User: A tryptophan on a strand marks the site of interest on this target, a bacterial DNA-binding transcriptional regulator of the ArsR family.

Target: MEARPSELDKVFKALADPGRRRLLDQLHQDNGQTLSALCEHMDMTRQAVTQHLQLLEDANLVAVVWQGREKLHYLNPVPLHEIHARWISKFERKRLGVLRDLKLKLEGDGDEKT

Starting antibody Fv: VH: QVQLQESGPGLVKPSETLSLTCTVSGFSIFSYPLHWVRQAPGKGLEWLGVIDTEGSTYYNTPFTSRLTISVDTSKNQFSLKLSSVTAADTAVYYCARLDSTYLGHWGQGTLVTVSS VL: EIVLTQSPDFQSVTPKEKVTITCRASQSVIKLLHWYQQKPDQSPKLLIKHASELQSGIPSRFSGSGSGTDFTLTINSLEAEDAATYYCQQAFNSQWTFGQGTKLEIK

Predicted starting complex, target first:
């Protein structure tokens, strides 16, 4: 019915490969690269880089920008921000609650005077 | 001189396939990414898709299942096919060439009306 | 999808006045934001490229500024022939979008 679970699955699948994570790191360091430029930084074939980029594009983790005859690849952080907003933030709030409860236990009423 | 010219039927029946051709001159068709943009009467511009210099196609998401963009290098032409049309597909259709990162050259546009 | 929101939708203006049109993107497009002019029954024409670069042959009364999410098109001394609809467009990813347009009419 909704396509949202399958779109999210694409993001997790795309992130599950060390080579694709290295491609994202390279784009973070130097954004807006051609396939050829990315290949110079990767220990993999042009074919493999092309296939990895397709998966990253399908997951919207890589944005394609056409510059004249060139196709430039940009890191697009939007899907990562969505993961952070949905799950990482919720998890961190739970941990902060646990830490607050521990602080309350250790400090007690008798030692905190106004 | 760079020129783009849209051509095709001005009237298409609902449920049929809208088919347009853009004939280009003054440049080699695989030297630049080529785009289709449309504009419904009284409405804004709507990007439809592109075929790039490597032959890869990218479509605006709502059209992914209905849209095909292709190139015929022997005729220096590229084409748009939009299947299963409705009245909502009535628009002026433009072809355009990417210069750098923007659309620097546009065709004149051709009105396609979807009606019984 | 990157949504581009223009303001205003419509403006009636007097010749020689300064006109400002804004375009806001729902996420950063860096400087990959272009402005087009469309006169009635004509194809769009590129005015400003990469947020601020004036296209060849466009009068110097047109200028653009901005980066990221907030962009502005300025017409410093409006001429009668500037009556048209103006669109911003982003080219950051493979899902190009246009703003909804701003129509300028002469009083």
């Amino acid at each position: 019915m909704e396509a949202r679970p399958s779109e999210l699955d694409k993001v997790f699948k795309a992130l599950a490969d060390p080579g694709r994570r290295r491609l994202l790191d390279q784009l973070h360091q130097d954004n807006g690269q051609t396939l050829s430029a990315l290949c110079e930084h990767m220990d993999m074939t042009r074919q493999a880089v092309t296939q990895h980029l397709q998966l990253l594009e399908d997951a919207n983790l890589v944005a394609v920008v056409w510059q004249g005859r060139e196709k430039l690849h940009y890191l697009n952080p939007v899907p990562l921000h969505e993961i952070h907003a949905r799950w990482i933030s919720k998890f961190e709030r739970k941990r902060l609650g646990v830490l607050r409860d521990l602080k309350l236990k250790l400090e007690g009423d008798g030692d905190e005077k106004t | 001189q760079v020129q783009l010219q849209e051509s095709g039927p001005g009237l298409v029946k609902p449920s049929e396939t809208l088919s347009l051709t853009c004939t280009v001159s003054g440049f080699s068709i695989f030297s630049y990414p080529l785009h289709w943009v449309r504009q419904a009467p009284g409405k804004g511009l709507e990007w439809l898709g592109v075929i790039d210099t490597e032959g890869s196609t990218y479509y605006n998401t709502p059209f992914t299942s209905r849209l095909t963009i292709s190139v015929d290098t022997s005729k220096n032409q590229f084409s748009l096919k939009l299947s299963s049309v409705t009245a909502a597909d009535t628009a002026v259709y433009y072809c355009a060439r990417l210069d750098s990162t923007y659309l620097g050259h546009w065709g004149q546009g051709t009105l396609v009306t979807v009606s019984s | 999808e990157i949504v581009l929101t223009q303001s205003p939708d419509f403006q009636s203006v007097t010749p020689k006045e300064k006109v400002t049109i804004t375009c806001r993107a729902s996420q950063s497009v860096i400087k990959l934001l272009h402005w087009y002019q469309q006169k009635p029954d004509q194809s769009p024409k590129l005015l400003i490229k990469h947020a601020s670069e004036l296209q060849s042959g466009i009068p110097s009364r047109f200028s653009g500024s901005g980066s990221g999410t907030d962009f502005t098109l300025t017409i410093n001394s409006l001429e009668a022939e500037d009556a048209a609809t103006y669109y911003c467009q982003q080219a950051f990813n493979s899902q190009w979008t246009f703003g909804q347009g701003t129509k300028l009419e002469i009083k």

How should I read the variants?

Expert: Structures and binding effects alike are computed predictions, not experimental measurements. Each variant is compared with the template, the best design so far. H: and L: mark the binder's heavy and light chains, each numbered sequentially. Unprefixed residues, like that tryptophan, Trp66, are the target's.

User: Would L:N93Q, in CDR-L3, strengthen the binder's grip?

Expert: No, the predicted grip weakens. Glutamine carries the same amide one carbon farther out, but neither the start nor this variant has a reliable pose, so contacts cannot explain the loss.

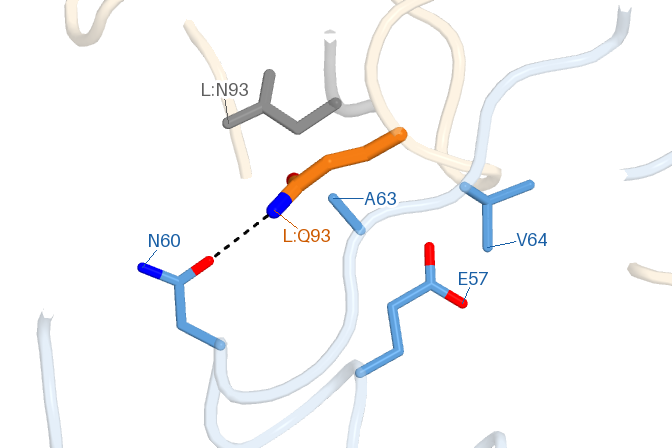
L:N93Q is shown with the old side chain gray, the new one orange, and target Glu57, Asn60, Ala63 and Val64 blue. Throughout, dashed lines are the polar contacts of just the one model drawn; the description keeps to bonds found in a majority of the models.

User: Does H:D52L, in CDR-H2, make the binder stickier?

Expert: No, it is predicted to be less sticky. A carboxylate gives way to a hydrocarbon branch. Charge may matter here, though neither design docks convincingly.

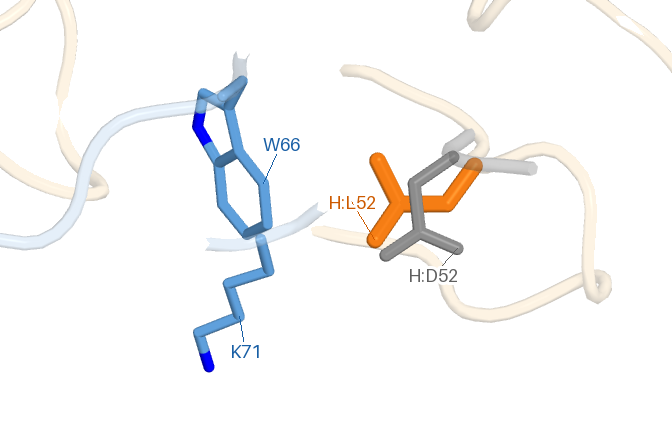
H:D52L is shown with target Trp66 and Lys71.

User: Briefly: L:F92P and binding?

Expert: It impairs modelled binding. Proline removes an aromatic ring and constrains the CDR-L3 backbone. With both poses uncertain, either could be responsible.

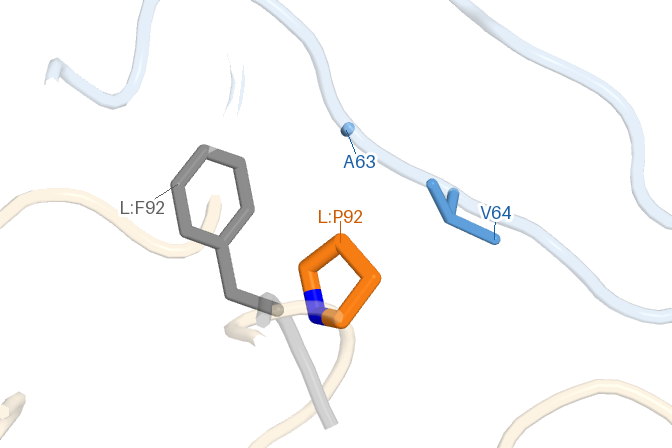
L:F92P appears with target Ala63 and Val64.

User: Is L:A91M an improvement or a regression over the template?

Expert: A predicted regression. Methionine needs much more room than alanine and might crowd CDR-L3, but no dependable structure supports that guess.

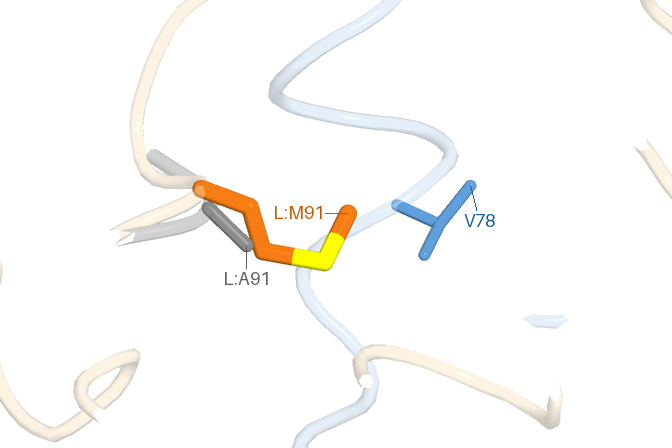
L:A91M is drawn with target Val78.

User: Do H:L98Q and L:L32F together make a weaker binder?

Expert: Yes, weaker in the prediction. One leucine turns polar in CDR-H3 and another turns aromatic in CDR-L1. The docking is unresolved, and neither edit can be blamed alone.

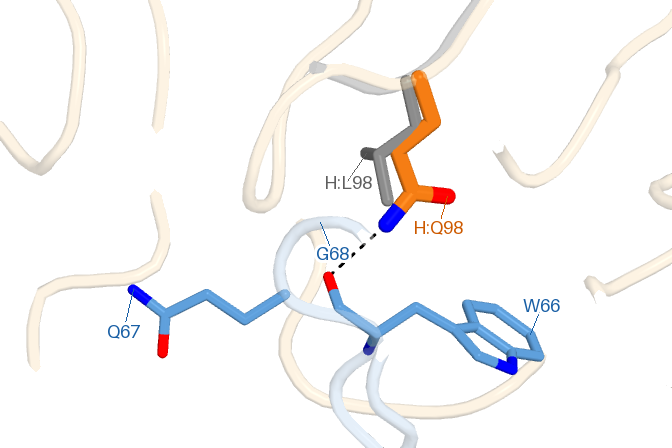
H:L98Q is shown with target Trp66, Gln67 and Gly68.

User: Categorise H:Y58E: affinity-enhancing, affinity-reducing or affinity-neutral.

Expert: Affinity-reducing, as computed. CDR-H2 trades a broad aromatic face for a flexible acid, though what either touches in these designs is unclear.

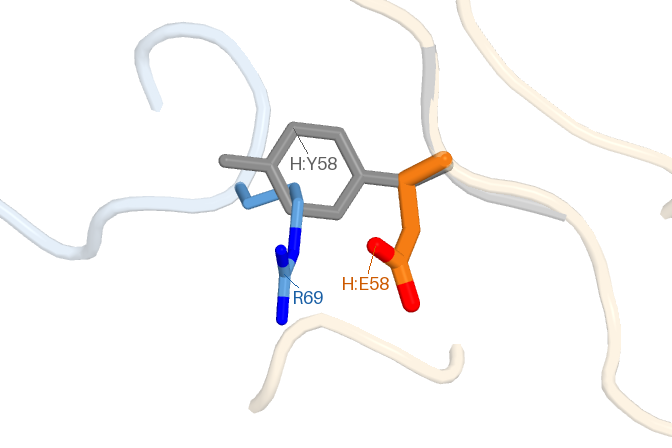
H:Y58E appears with target Arg69.

User: Would H:E54R tighten the hold on the target?

Expert: No, the modelled hold loosens. The edit reverses a charge in CDR-H2, but without a trustworthy pose I cannot name a lost attraction or a new repulsion.

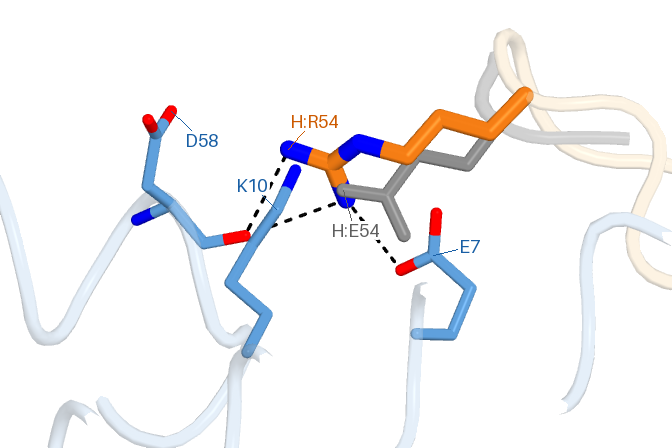
H:E54R is drawn with target Glu7, Lys10 and Asp58.

User: Does pairing H:S31H with H:Y58Q make the binder stickier?

Expert: No, less sticky by prediction. CDR-H1 gains an imidazole while CDR-H2 loses a phenol. Both variants replacing H:Tyr58 fall behind, suggesting its ring is useful, though the second edit and the unsettled docking cloud this case.

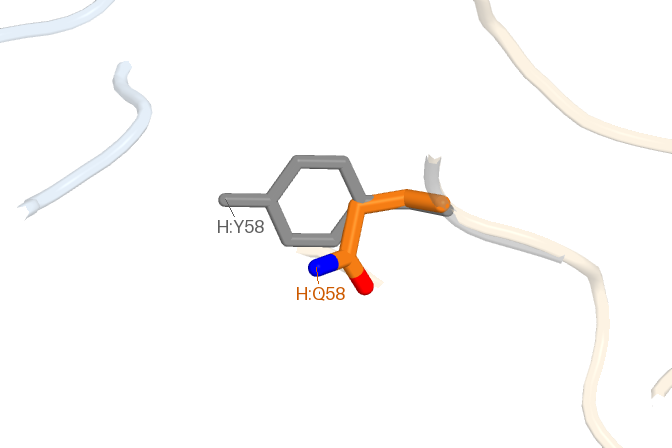
H:Y58Q is shown with no target residue close enough to draw.

User: In short, what does L:F92K do to binding?

Expert: It is expected to impair it. A flexible, positively charged chain replaces the hydrophobic ring in CDR-L3. The binder's placement is too doubtful to say more.

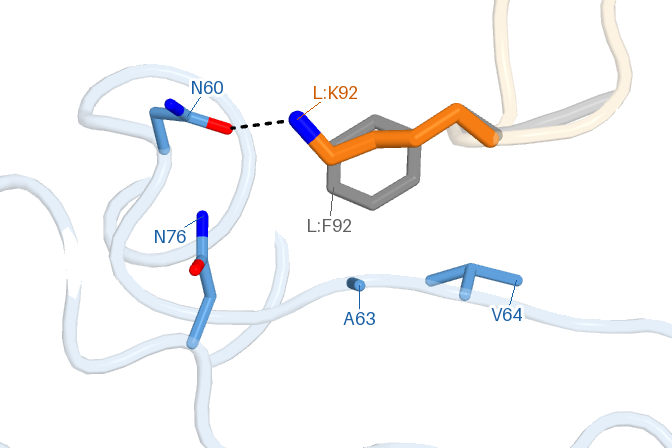
L:F92K appears with target Asn60, Ala63, Val64 and Asn76.

User: Is L:L32D with L:W96Y an improvement or a regression?

Expert: A computed regression. CDR-L1 swaps a hydrophobic side chain for an acid, and CDR-L3 gets a smaller aromatic. Lost nonpolar surface is a possible cause, with no firm contacts to confirm it or separate the edits.

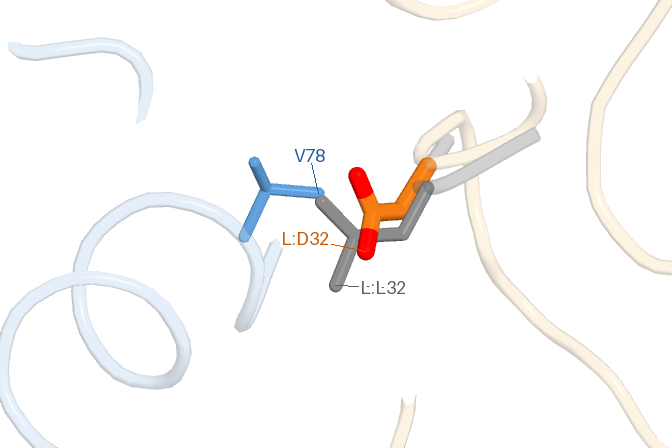
L:L32D is drawn with target Val78.

User: Do H:S100A and H:T101I weaken the binder?

Expert: Yes, predicted binding is weaker. Neighbouring CDR-H3 residues both lose hydroxyls that can form hydrogen bonds. Any partners are unknown, as is each edit's share.

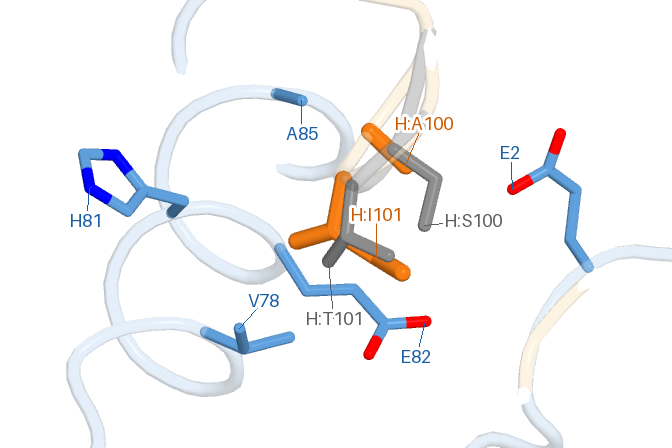
H:S100A and H:T101I are shown with target Glu2, Val78, His81, Glu82 and Ala85.

User: Is H:V50F affinity-enhancing, reducing or neutral?

Expert: Affinity-reducing, by prediction. Phenylalanine may be too bulky for this CDR-H2 position, although the poses are too uncertain to establish a clash.

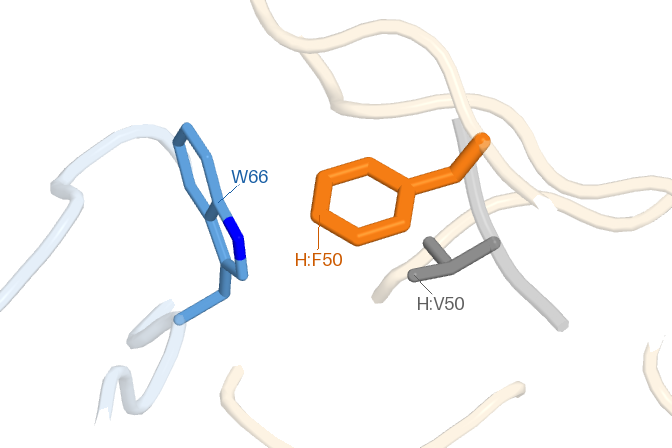
H:V50F appears with target Trp66.

User: Would L:F92Y strengthen the grip?

Expert: No, the computed grip weakens, and the start remains the template. Tyrosine only adds a hydroxyl, yet it loses as proline and lysine do. This suggests a preference for a plain phenyl ring, still without a credible pose.

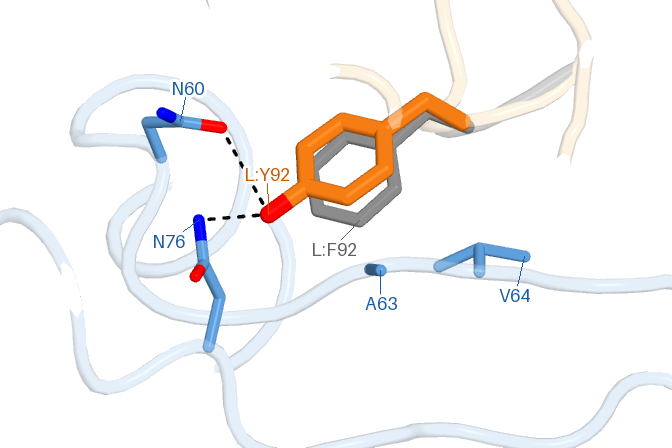
L:F92Y is drawn with target Asn60, Ala63, Val64 and Asn76.

User: Does H:P33Y, in CDR-H1, make the binder stickier?

Expert: Yes, far stickier in the prediction, and this variant becomes the template. The proline version has no settled pose, whereas H:Tyr33 rests against Trp66 and Arg69 and hydrogen-bonds to the Arg69 backbone. Tyrosine plausibly suits this junction of strand and loop by offering both a flat packing surface and a polar tip. Removing proline's backbone constraint may also help.

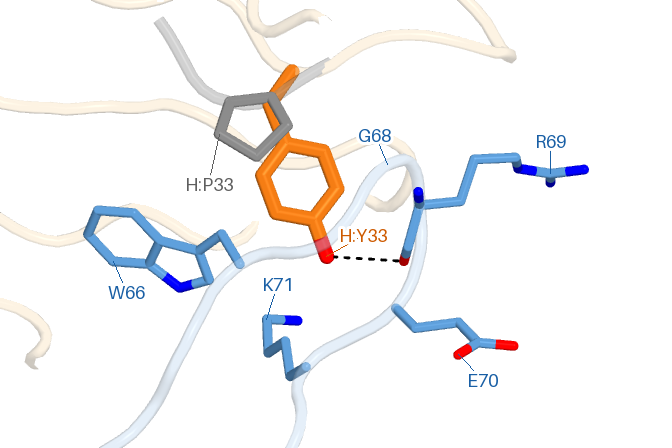
H:P33Y is shown with target Trp66, Gly68, Arg69, Glu70 and Lys71.

User: Briefly: H:S100D, in CDR-H3, and binding?

Expert: It improves predicted binding and joins the template. Serine already hydrogen-bonds to Gln67, and its backbone bonds to that of Gly68. Aspartate keeps both links and also packs against Gln67. The gain may come from a larger polar side chain fitting more snugly, since no salt bridge appears.

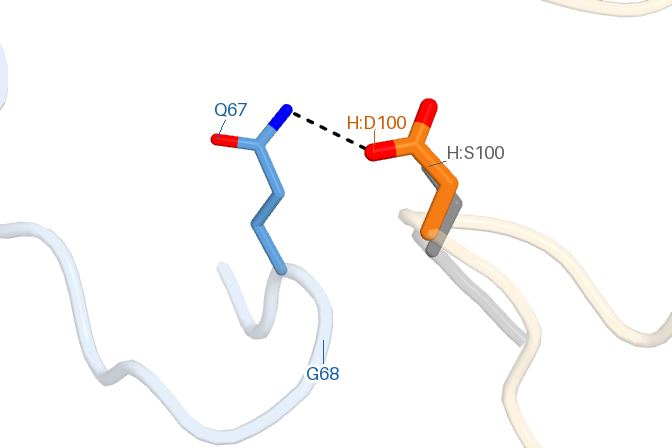
H:S100D appears with target Gln67 and Gly68.

User: Is L:S94N, in CDR-L3, an improvement or a regression?

Expert: Neither; it is predicted to perform on par, so the template keeps serine. Serine hydrogen-bonds to Glu57, on a target helix, and leans on Trp66. Asparagine retains only the Trp66 contact, which suggests that serine's hydrogen bond contributes little.

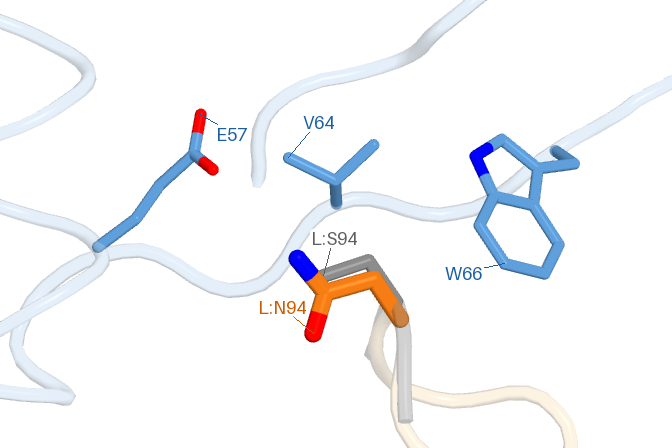
L:S94N is drawn with target Glu57, Val64 and Trp66.

User: Does H:H35S, in CDR-H1, make a weaker binder?

Expert: Yes, far weaker as modelled, so histidine stays. H:His35 sits against Trp66, and with serine the binder can no longer be placed reliably. The imidazole probably forms a wall of the pocket around the tryptophan, which serine is too short to replace.

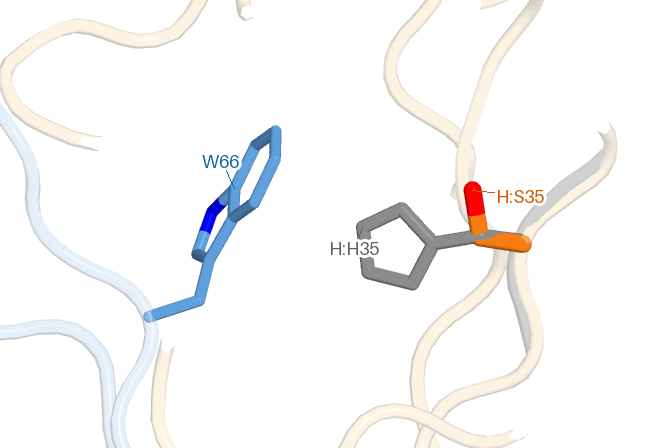
H:H35S is shown with target Trp66, with the variant laid onto the template's pose.

User: Categorise H:F30S plus L:S94R: affinity-enhancing, reducing or neutral.

Expert: Affinity-enhancing, as computed, and both edits enter the template. In CDR-H1, H:Phe30 and its serine replacement each only graze Arg69. In CDR-L3, arginine turns the hydrogen bond to Glu57 into a salt bridge, keeps the Trp66 contact and adds packing against Val64. Its long stem and positive tip suit a hydrophobic patch beside an acid. That makes it the likelier contributor, but no variant isolates either edit.

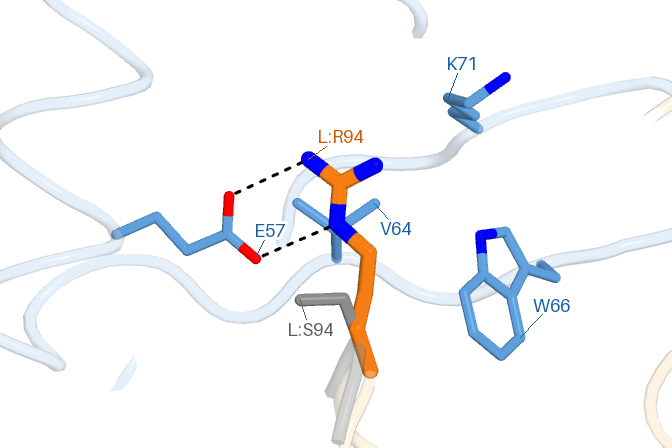
L:S94R appears with target Glu57, Val64, Trp66 and Lys71.

User: Which design is best overall?

Expert: The one carrying H:F30S, H:P33Y, H:S100D and L:S94R. It is predicted to bind far better than the start, with a confidently modelled interface.

Its sequence: VH: QVQLQESGPGLVKPSETLSLTCTVSGFSISSYYLHWVRQAPGKGLEWLGVIDTEGSTYYNTPFTSRLTISVDTSKNQFSLKLSSVTAADTAVYYCARLDDTYLGHWGQGTLVTVSS VL: EIVLTQSPDFQSVTPKEKVTITCRASQSVIKLLHWYQQKPDQSPKLLIKHASELQSGIPSRFSGSGSGTDFTLTINSLEAEDAATYYCQQAFNRQWTFGQGTKLEIK

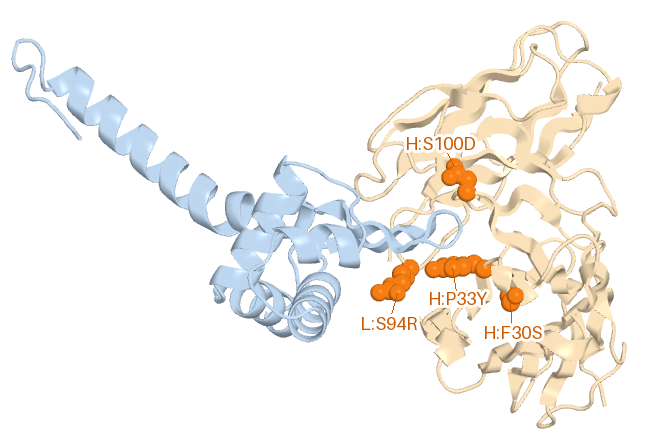
The whole final complex shows the target pale blue, the binder pale orange, and side chains that differ from the start as orange spheres.

User: What does this target want from a binder?

Expert: The predictions favor, above all, a largely aromatic and aliphatic pocket around Trp66. H:Tyr33 and H:His35 have the strongest support, and H:Val50, H:Tyr58, H:Leu98, L:Trp96 and framework residue H:Trp47 also line it.

Around that pocket, they favor complementary polar groups. In the final model, H:Asp52 forms a salt bridge with Lys71, which also hydrogen-bonds to H:Tyr33. H:Asp100 holds Gln67 and the Gly68 backbone, with H:Thr101 against Gln67, while the long, positive L:Arg94 reaches Glu57.

The light chain also supplies hydrophobic cover. L:Phe92 lies against Ala63, Tyr74 and Asn76, L:Ile30 meets Tyr74, and L:Leu32 meets Val65.

The predictions argue most strongly against proline in place of H:Tyr33 and serine in place of H:His35. They also disfavor enlarging H:Val50, L:Ala91 or L:Asn93, removing the acids H:Asp52 or H:Glu54, and replacing H:Tyr58 or L:Phe92. Those losses arise in designs without a reliable pose, so the final contacts only suggest reasons for some of them. Overall, the predictions favor keeping the tryptophan enclosed and meeting Glu57 and Lys71 with opposite charges.